# Mutating a minibinder against a putative pre-16S rRNA nuclease

The target is a putative pre-16S rRNA nuclease from Chloroflexota.

Target sequence: MTPILALDVGERRIGMATCGEARSIAAPLGAMRRKGLGPDVAAVIKAAQERQAGLILVGLPLLLDGAIGAQAQRTLDFCDALRLALAEAGLPLPVETWDERFSSVEAERLMREAGRRPSRDRARLDATAAAVILQSYLDAHRGEGGLP

Starting binder: SFSNFVYGDPGLEGAFIMTNAQEYLDQLEAVYSENYDDMSPREKRHLEILIKKAKEEVAAEAQ

In silico complex, binder last:
Amino acid sequence: MTPILALDVGERRIGMATCGEARSIAAPLGAMRRKGLGPDVAAVIKAAQERQAGLILVGLPLLLDGAIGAQAQRTLDFCDALRLALAEAGLPLPVETWDERFSSVEAERLMREAGRRPSRDRARLDATAAAVILQSYLDAHRGEGGLP
Amino acid sequence: SFSNFVYGDPGLEGAFIMTNAQEYLDQLEAVYSENYDDMSPREKRHLEILIKKAKEEVAAEAQ
């Protein structure tokens, strides 16, 4: 099987995680600062190639009831731009979304951050979010392999 | 399991660099302890999930 590059696409940063060819355990890589849709898509493609990823997995931040809110729509627009750039480059690298609710269902309703002091380690925390997205995907696909 | 898994990306902020499951676990626990008071409940949950998985991998590599 091939490695996966997983993304947590935020407004200011994109958290990144990967797994090895065995697709058993996800680990965070770090985060990149957003510079604009075009440069961001190019950087993601470069990262996927450097990791020899056979799949780009993008967390989809649906609302708790499953509706597509503004953040989820922006994530889908990012995926569309990414797919177009890959097609233009002739790179047959699939891009899939994964529902982030599977990784934080019971506590999502209670997570409010108003008034919280910003962490100095924001990039690592963003990378851990991407790793959780990927780990949820790996756990759901354990033993099947099968996919790109 | 961890062979060739992660080797860092110097172009990324907050890069995680490790060569085995124990190093991964150590880094996760450091992030958890260093940021405990600054993390949201969701961020704490994320770290706790990953720490559990890393501990399982450490145990598997010891076999």

All structures and binding effects here are computed predictions, and experiments might show otherwise.

## Trial 1

Mutating binder glutamate 13 to glutamine brings a predicted loss in complex formation. This loop residue hydrogen-bonds to target Ala31, backbone to backbone, and glutamine keeps that bond. Since the shape hardly changes, the likely cost is the negative charge, which suits a surface carrying target Arg13 and Arg33. The starting design remains the parent.

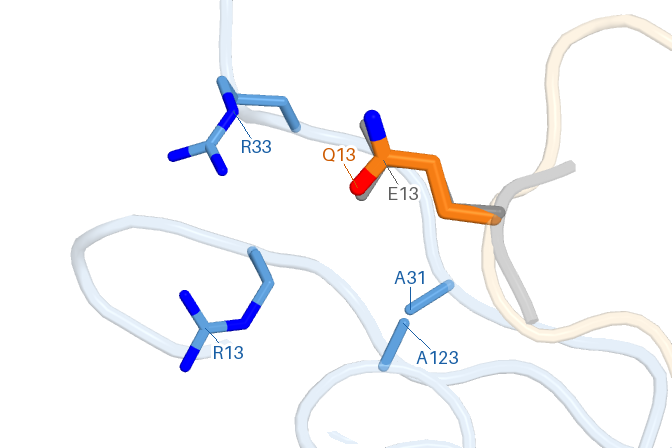
Glutamate 13 to glutamine near target Arg13, Ala31 and Arg33, with the old side chain gray, the new one orange and target residues blue. The close-ups each come from a single predicted structure, whose polar contacts are dashed; the text follows the consensus of the predictions, so the two can differ.

## Trial 2

If glutamate 13 is changed to tyrosine, the target is expected to find the binder a much looser partner. The backbone bond to target Ala31 survives, and the tyrosine even lies against target Arg33 and hydrogen-bonds to it. These added contacts don't explain the drop, though once again the charge is gone. The mutation is discarded.

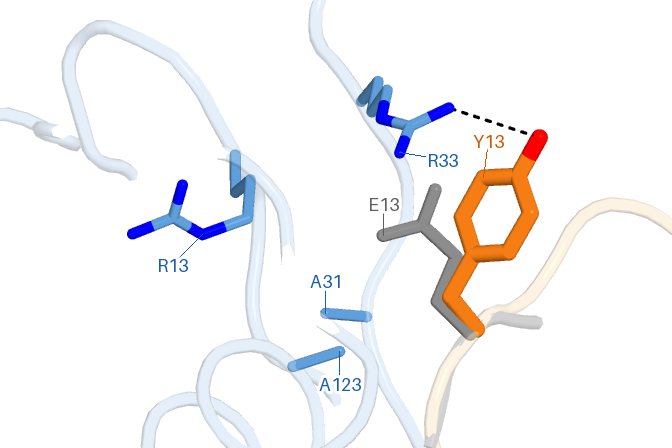
Glutamate 13 to tyrosine, with target Arg13, Ala31 and Arg33.

## Trial 3

With glutamate 43 to valine and alanine 54 to threonine in place, the binder is predicted to fall far short of the parent. Both lie in its second helix. Glu43 forms a salt bridge with target Arg122, whereas valine finds no steady partner; position 54 only grazes target Ile25 either way. The pose shifts, and binder Phe2 and Met39 come away from target Ile25 and Leu125, respectively. The broken bridge may be responsible, but so may two β-branched residues, which helices accommodate poorly. Neither is kept.

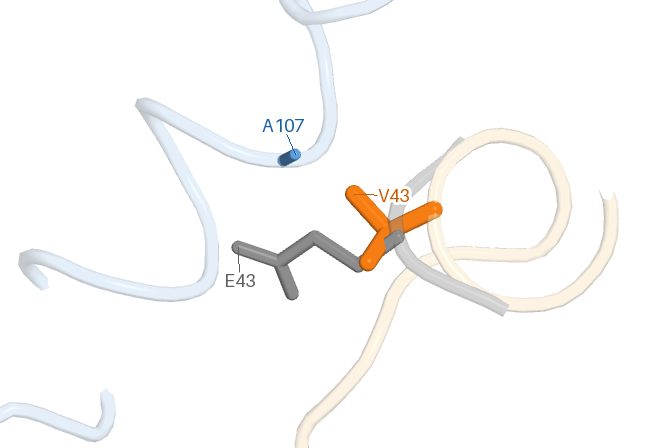
Glutamate 43 to valine near target Ala107, with the old binder laid onto the new pose.

## Trial 4

Tyrosine 7 to valine, together with glutamate 13 to alanine, is predicted to make the binder less potent. Loop residue 7 trades a glancing contact with target Arg51 for packing against target Leu29, and Ala13 retains the backbone bond to target Ala31. The effects can't be separated, but the result fits the idea that position 13 prefers an acid. The parent stands.

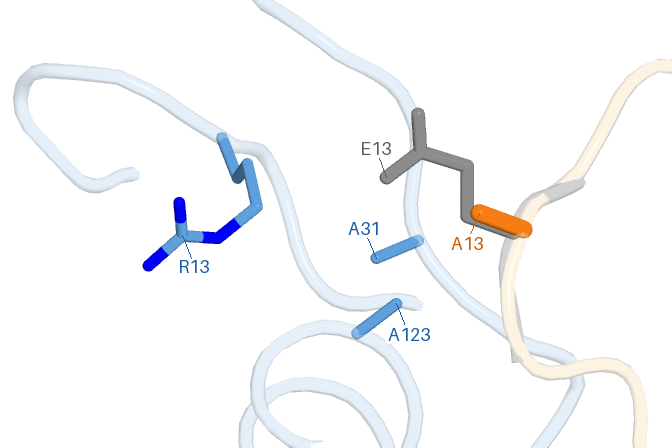
Glutamate 13 to alanine, with target Arg13, Ala31 and Ala123.

## Trial 5

Modeling suggests that, on changing phenylalanine 16 to leucine, the binder loses a great deal of affinity. From its loop, Phe16 rests against target Pro28, Arg124 and Ala127 and makes a backbone hydrogen bond with target Leu29. Leucine still reaches Pro28 and Arg124 but loses Ala127 and the bond, while binder Val31 slips off Arg124. Hydrophobicity alone seems insufficient, and the broad, flat ring probably seats the loop. Phenylalanine stays.

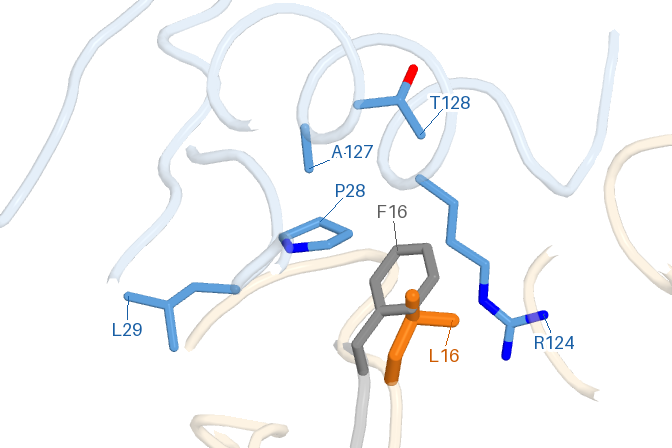
Phenylalanine 16 to leucine among target Pro28, Leu29, Arg124 and Ala127.

## Trial 6

For leucine 12 to threonine, the computed consequence is a loss in binding. Leu12, in the same loop, nestles against a target strand surface made of Met16, Leu29, Gly30, Ala31 and Met32. The shorter, more polar threonine holds none of it steadily. Binder Phe5 also leaves target Thr18 and Cys19, and binder Phe16 loses its backbone bond, suggesting that Leu12 anchors the surrounding loop. The leucine is retained.

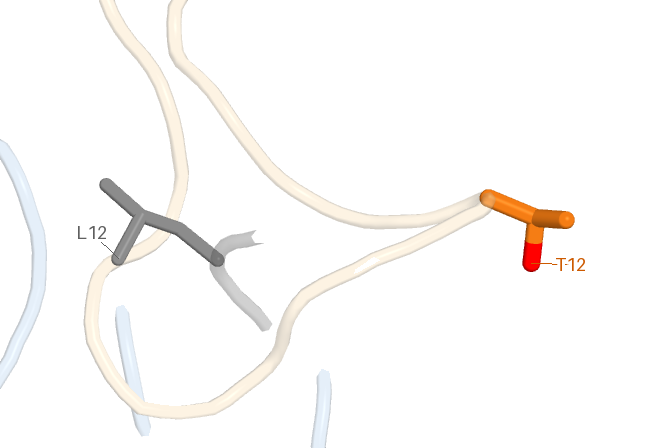
Leucine 12 to threonine, with the old binder laid onto the new pose and no target residue close enough to draw.

## Trial 7

If valine 31 to leucine and glutamate 43 to aspartate are engineered in, the target should find the binder a tighter partner, according to the model. In the binder's first helix, Val31 contacts only target Arg124, while the longer leucine spreads across Asp121, Arg124 and Leu125. Binder Asp43 preserves the salt bridge to target Arg122 and also meets Leu125. Fuller coverage of this target helix, with the charge pair intact, plausibly accounts for the gain, though neither mutation is tested alone. This design becomes the parent.

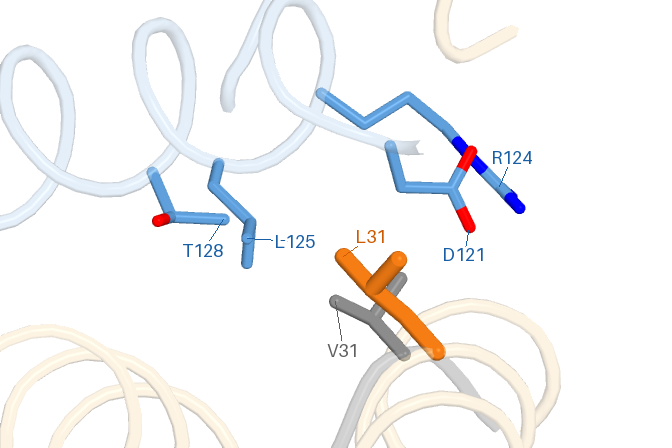
Valine 31 to leucine beside target Asp121, Arg124, Leu125 and Thr128.

## Trial 8

Carrying alanine 15 to phenylalanine and proline 41 to alanine, the binder underperforms the parent in the prediction. The new ring in the loop merely brushes target Leu29, Gly30 and Arg124, and neighboring binder Phe16 loses target Ala127. In the second helix, Pro41 skims target Glu108 and Met111, whereas alanine makes a backbone hydrogen bond to target Glu113. The ring may disturb Phe16, or the helix may miss the proline's rigidity. Both mutations are dropped.

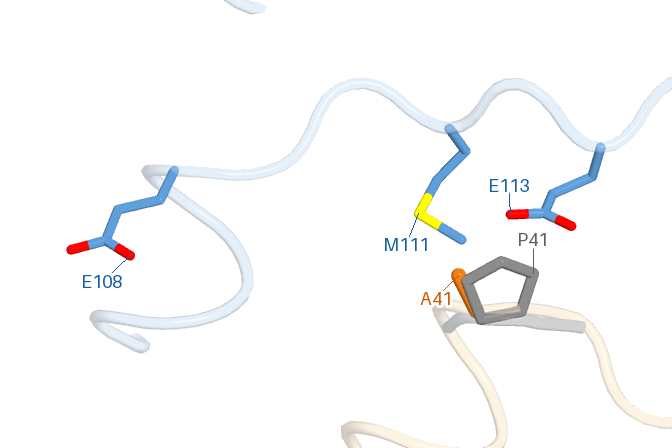
Proline 41 to alanine, with target Glu108, Met111 and Glu113.

## Trial 9

Leucine 50 to phenylalanine plus glutamate 57 to phenylalanine is expected to leave the binder far less potent. In the parent's second helix, Leu50 fits against target Thr128, Ala131 and Val132, and Glu57 lies on target Ile25. The mutant cannot be placed with confidence, so its contacts can't be read. A ring may be too bulky between the helices at position 50, but that is conjecture. The parent is unchanged.

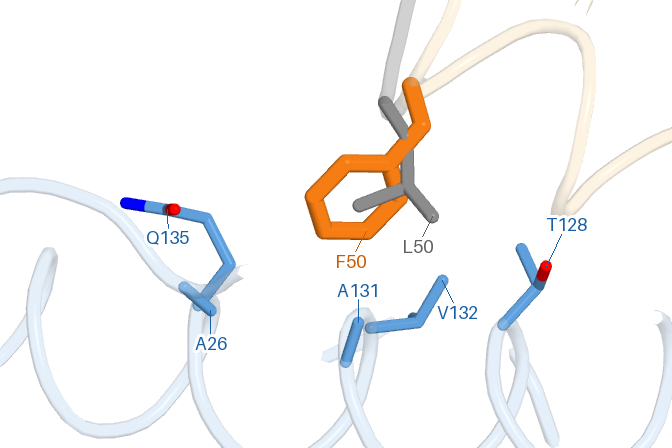
Leucine 50 to phenylalanine near target Thr128, Ala131, Val132 and Gln135.

## Trial 10

Upon mutation of phenylalanine 16 to valine and alanine 54 to arginine, the modeled binder loses affinity. Valine keeps only target Arg124, giving up Pro28, Ala127 and the backbone bond to Leu29. Binder Arg54 reaches farther than alanine, lying along target Ile25 and hydrogen-bonding to target Gln135, and binder Asp9 picks up a backbone bond to Leu29. These additions may soften the loss of the ring, though nothing isolates their effect. Neither mutation goes forward.

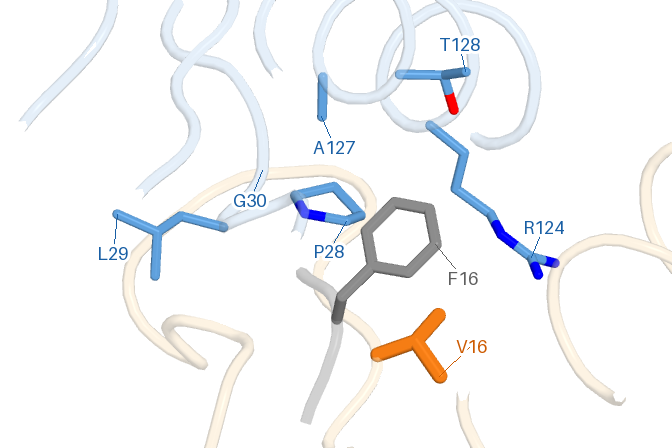
Phenylalanine 16 to valine, with target Pro28, Leu29, Arg124 and Ala127.

## Trial 11

Aspartate 38 to proline, paired with aspartate 43 to proline, yields a predicted loss in complex formation. Asp38, ending the first helix, sits lightly against target Arg117, Pro118 and Ser119, while Asp43 bridges to target Arg122 and touches Leu125. Neither proline makes steady contact, and the salt bridge from binder Arg42 to target Glu100 also disappears. Removing acids beside target arginines probably hurts, as may proline's constraints on a helical backbone. Both aspartates stay.

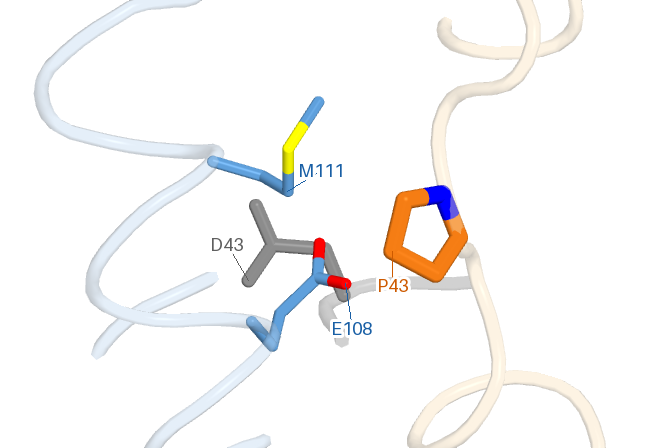
Aspartate 43 to proline near target Glu108 and Met111, with the old binder laid onto the new pose.

## Trial 12

Introduce aspartate 9 to leucine and histidine 46 to glycine, and the target is predicted to gain a tighter partner. Loop residue Asp9 sits near the like-charged target Glu50; leucine removes that repulsion and settles against target Ala47 and Arg51. In the second helix, His46 contacts target Val105, Ala129 and Val132, while glycine scarcely reaches the valines. Binder Pro41 and Arg42, however, now lean on target Glu108 and Val105, respectively. Relief of the repulsion is an appealing explanation, but removing the histidine could also let the helix sit better. The pair is carried into the new parent.

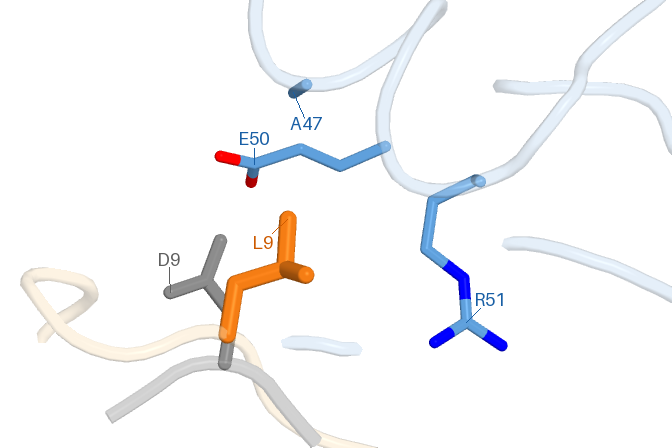
Aspartate 9 to leucine beside target Ala47, Glu50 and Arg51.

## Trial 13

With tyrosine 7 to proline and leucine 31 to valine, the binder is computed to trail the parent. Tyr7 lies against target Thr18 and Ala27 in this parent, and proline exchanges that packing for a backbone hydrogen bond to target Arg51. Val31 retreats to target Arg124, giving up Asp121 and Leu125. This agrees with trial 7 in pointing to the longer side chain at 31, although the proline may share the blame. The parent is retained.

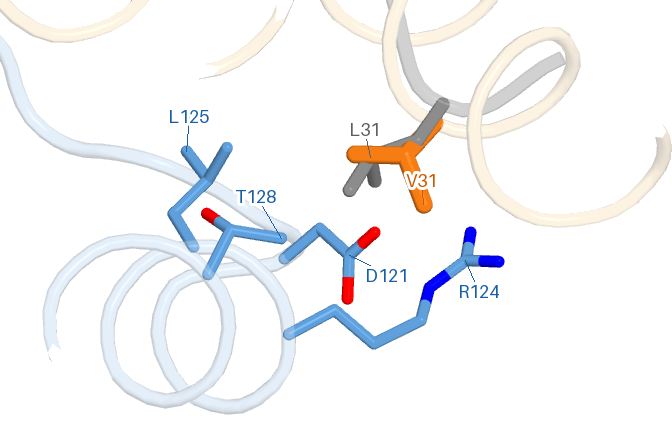
Leucine 31 to valine, with target Asp121, Arg124, Leu125 and Thr128.

## Trial 14

Phenylalanine 2 to tryptophan renders the binder more potent in the model. Both rings, near the binder's N-terminus, rest on target Ile25. The new contacts appear at binder Asn4, which now lies against target Arg51 and hydrogen-bonds with it through the backbone of each residue. The larger indole may seat the terminal loop so that Asn4 can engage. The tryptophan design becomes the parent.

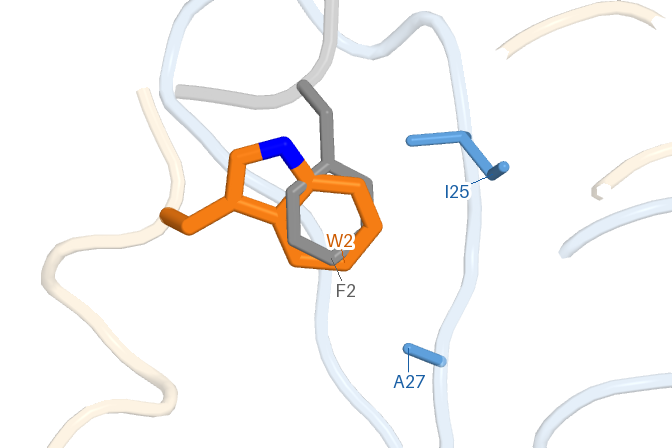
Phenylalanine 2 to tryptophan near target Ile25 and Ala27, with the old binder laid onto the new pose.

## Trial 15

Modeling indicates that phenylalanine 16 to histidine, combined with aspartate 38 to tyrosine, costs the binder much of its affinity. Phe16 contacts target Pro28 and Arg124 in the parent, but the smaller, polar histidine finds no stable hold. Where Asp38 only skirts target Arg116 and Arg117, Tyr38 lies against Arg117 and Ser119 and makes backbone hydrogen bonds with Arg117 and Arg122. The pose shifts, with binder Trp2 leaving target Ile25 and binder Asn4 losing its bonds to target Arg51. The gains near position 38 seem to come at the expense of the N-terminal grip, and either mutation could drive the shift. Both are discarded.

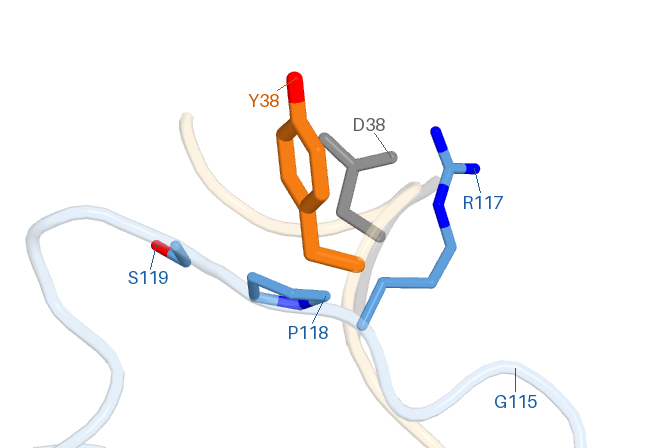
Aspartate 38 to tyrosine near target Arg117, Pro118 and Ser119, with the old binder laid onto the new pose.

## Trial 16

Changing leucine 28 to glutamine has a large predicted consequence for complex formation: a loss. This first-helix leucine hardly meets target Thr128, and glutamine just grazes Thr128 and Pro28, so direct contacts explain little. Farther away, binder Asn4 loses part of its hold on target Arg51, and binder Phe5 moves from target Leu29 toward Cys19. Leu28 may support the binder's own hydrophobic core, where a polar amide would fit badly. The leucine stays.

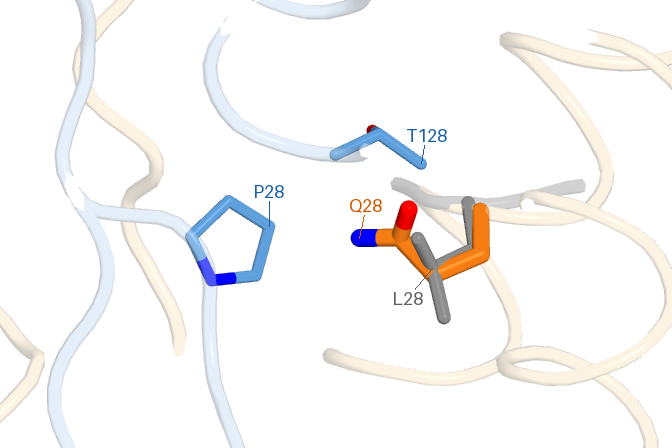
Leucine 28 to glutamine, with target Pro28 and Thr128.

## Trial 17

If tyrosine 7 to glutamine and tyrosine 24 to methionine are built in, the target is expected to find the binder a looser partner. Position 7 makes the same backbone hydrogen bond to target Arg51 before and after. Tyr24, in the first helix, covers target Ile25, Ala27 and Pro28 and hydrogen-bonds to the backbone of Ala26. Methionine, lacking both ring and hydroxyl, keeps only Ile25 and Ala27. That is the likelier cause, although the mutations are not separated. Neither is adopted.

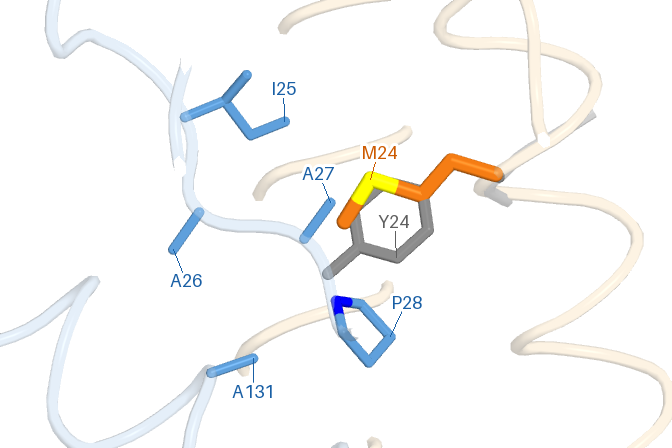
Tyrosine 24 to methionine beside target Ile25, Ala26, Ala27 and Pro28.

## The final design

The best design comes from trial 14 and is predicted to bind far better than the start, with a confidently modeled interface. It carries phenylalanine 2 to tryptophan, aspartate 9 to leucine, valine 31 to leucine, glutamate 43 to aspartate and histidine 46 to glycine.

Final binder: SWSNFVYGLPGLEGAFIMTNAQEYLDQLEALYSENYDDMSPRDKRGLEILIKKAKEEVAAEAQ

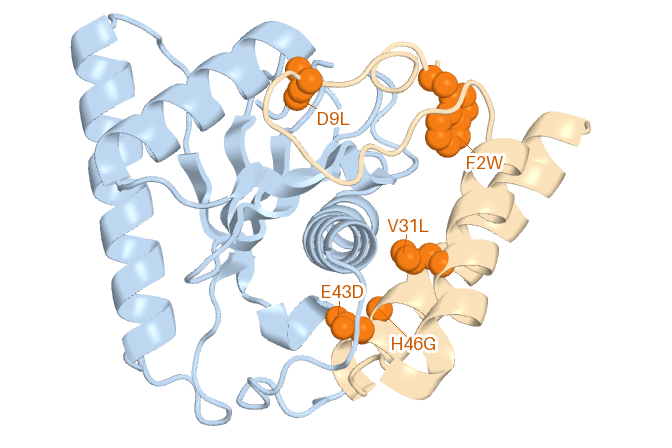
The final complex, with the target pale blue, the binder pale orange and the side chains that differ from the start as orange spheres.

## What this target wants

The predictions favor a binder whose N-terminal loop lays hydrophobic side chains along the target's strands and adjoining surface. That means tryptophan at binder position 2 on target Ile25, leucine at 12 against target Met16 and Leu29 through Met32, and phenylalanine at 16 against target Pro28 and Arg124. Binder Asn4 adds hydrogen bonds to target Arg51.

From the binder's helices, the favored designs offer Tyr24 to target Ile25 through Pro28, Leu31 to target Arg124 and Leu125, and Leu50 to target Thr128, Ala131 and Val132, though mutations at these positions were tested only in pairs. Binder Leu28 matters despite making little contact.

The models also favor acids facing the target's arginines: in the final complex, binder Glu13 pairs with target Arg33, and binder Asp43 with target Arg117. Binder Arg42 and Lys53 complement target Glu100 and Asp139, respectively. Beside target Glu50, leucine at binder position 9 appears preferable to an acid, at least together with Gly46.

The predictions argue against neutralizing binder position 13, shrinking 12 or 16, making 28 polar, and putting valine or proline at 43, although those last two each came with another mutation. Extra local contacts deserve caution when they accompany a loosening of the N-terminal loop.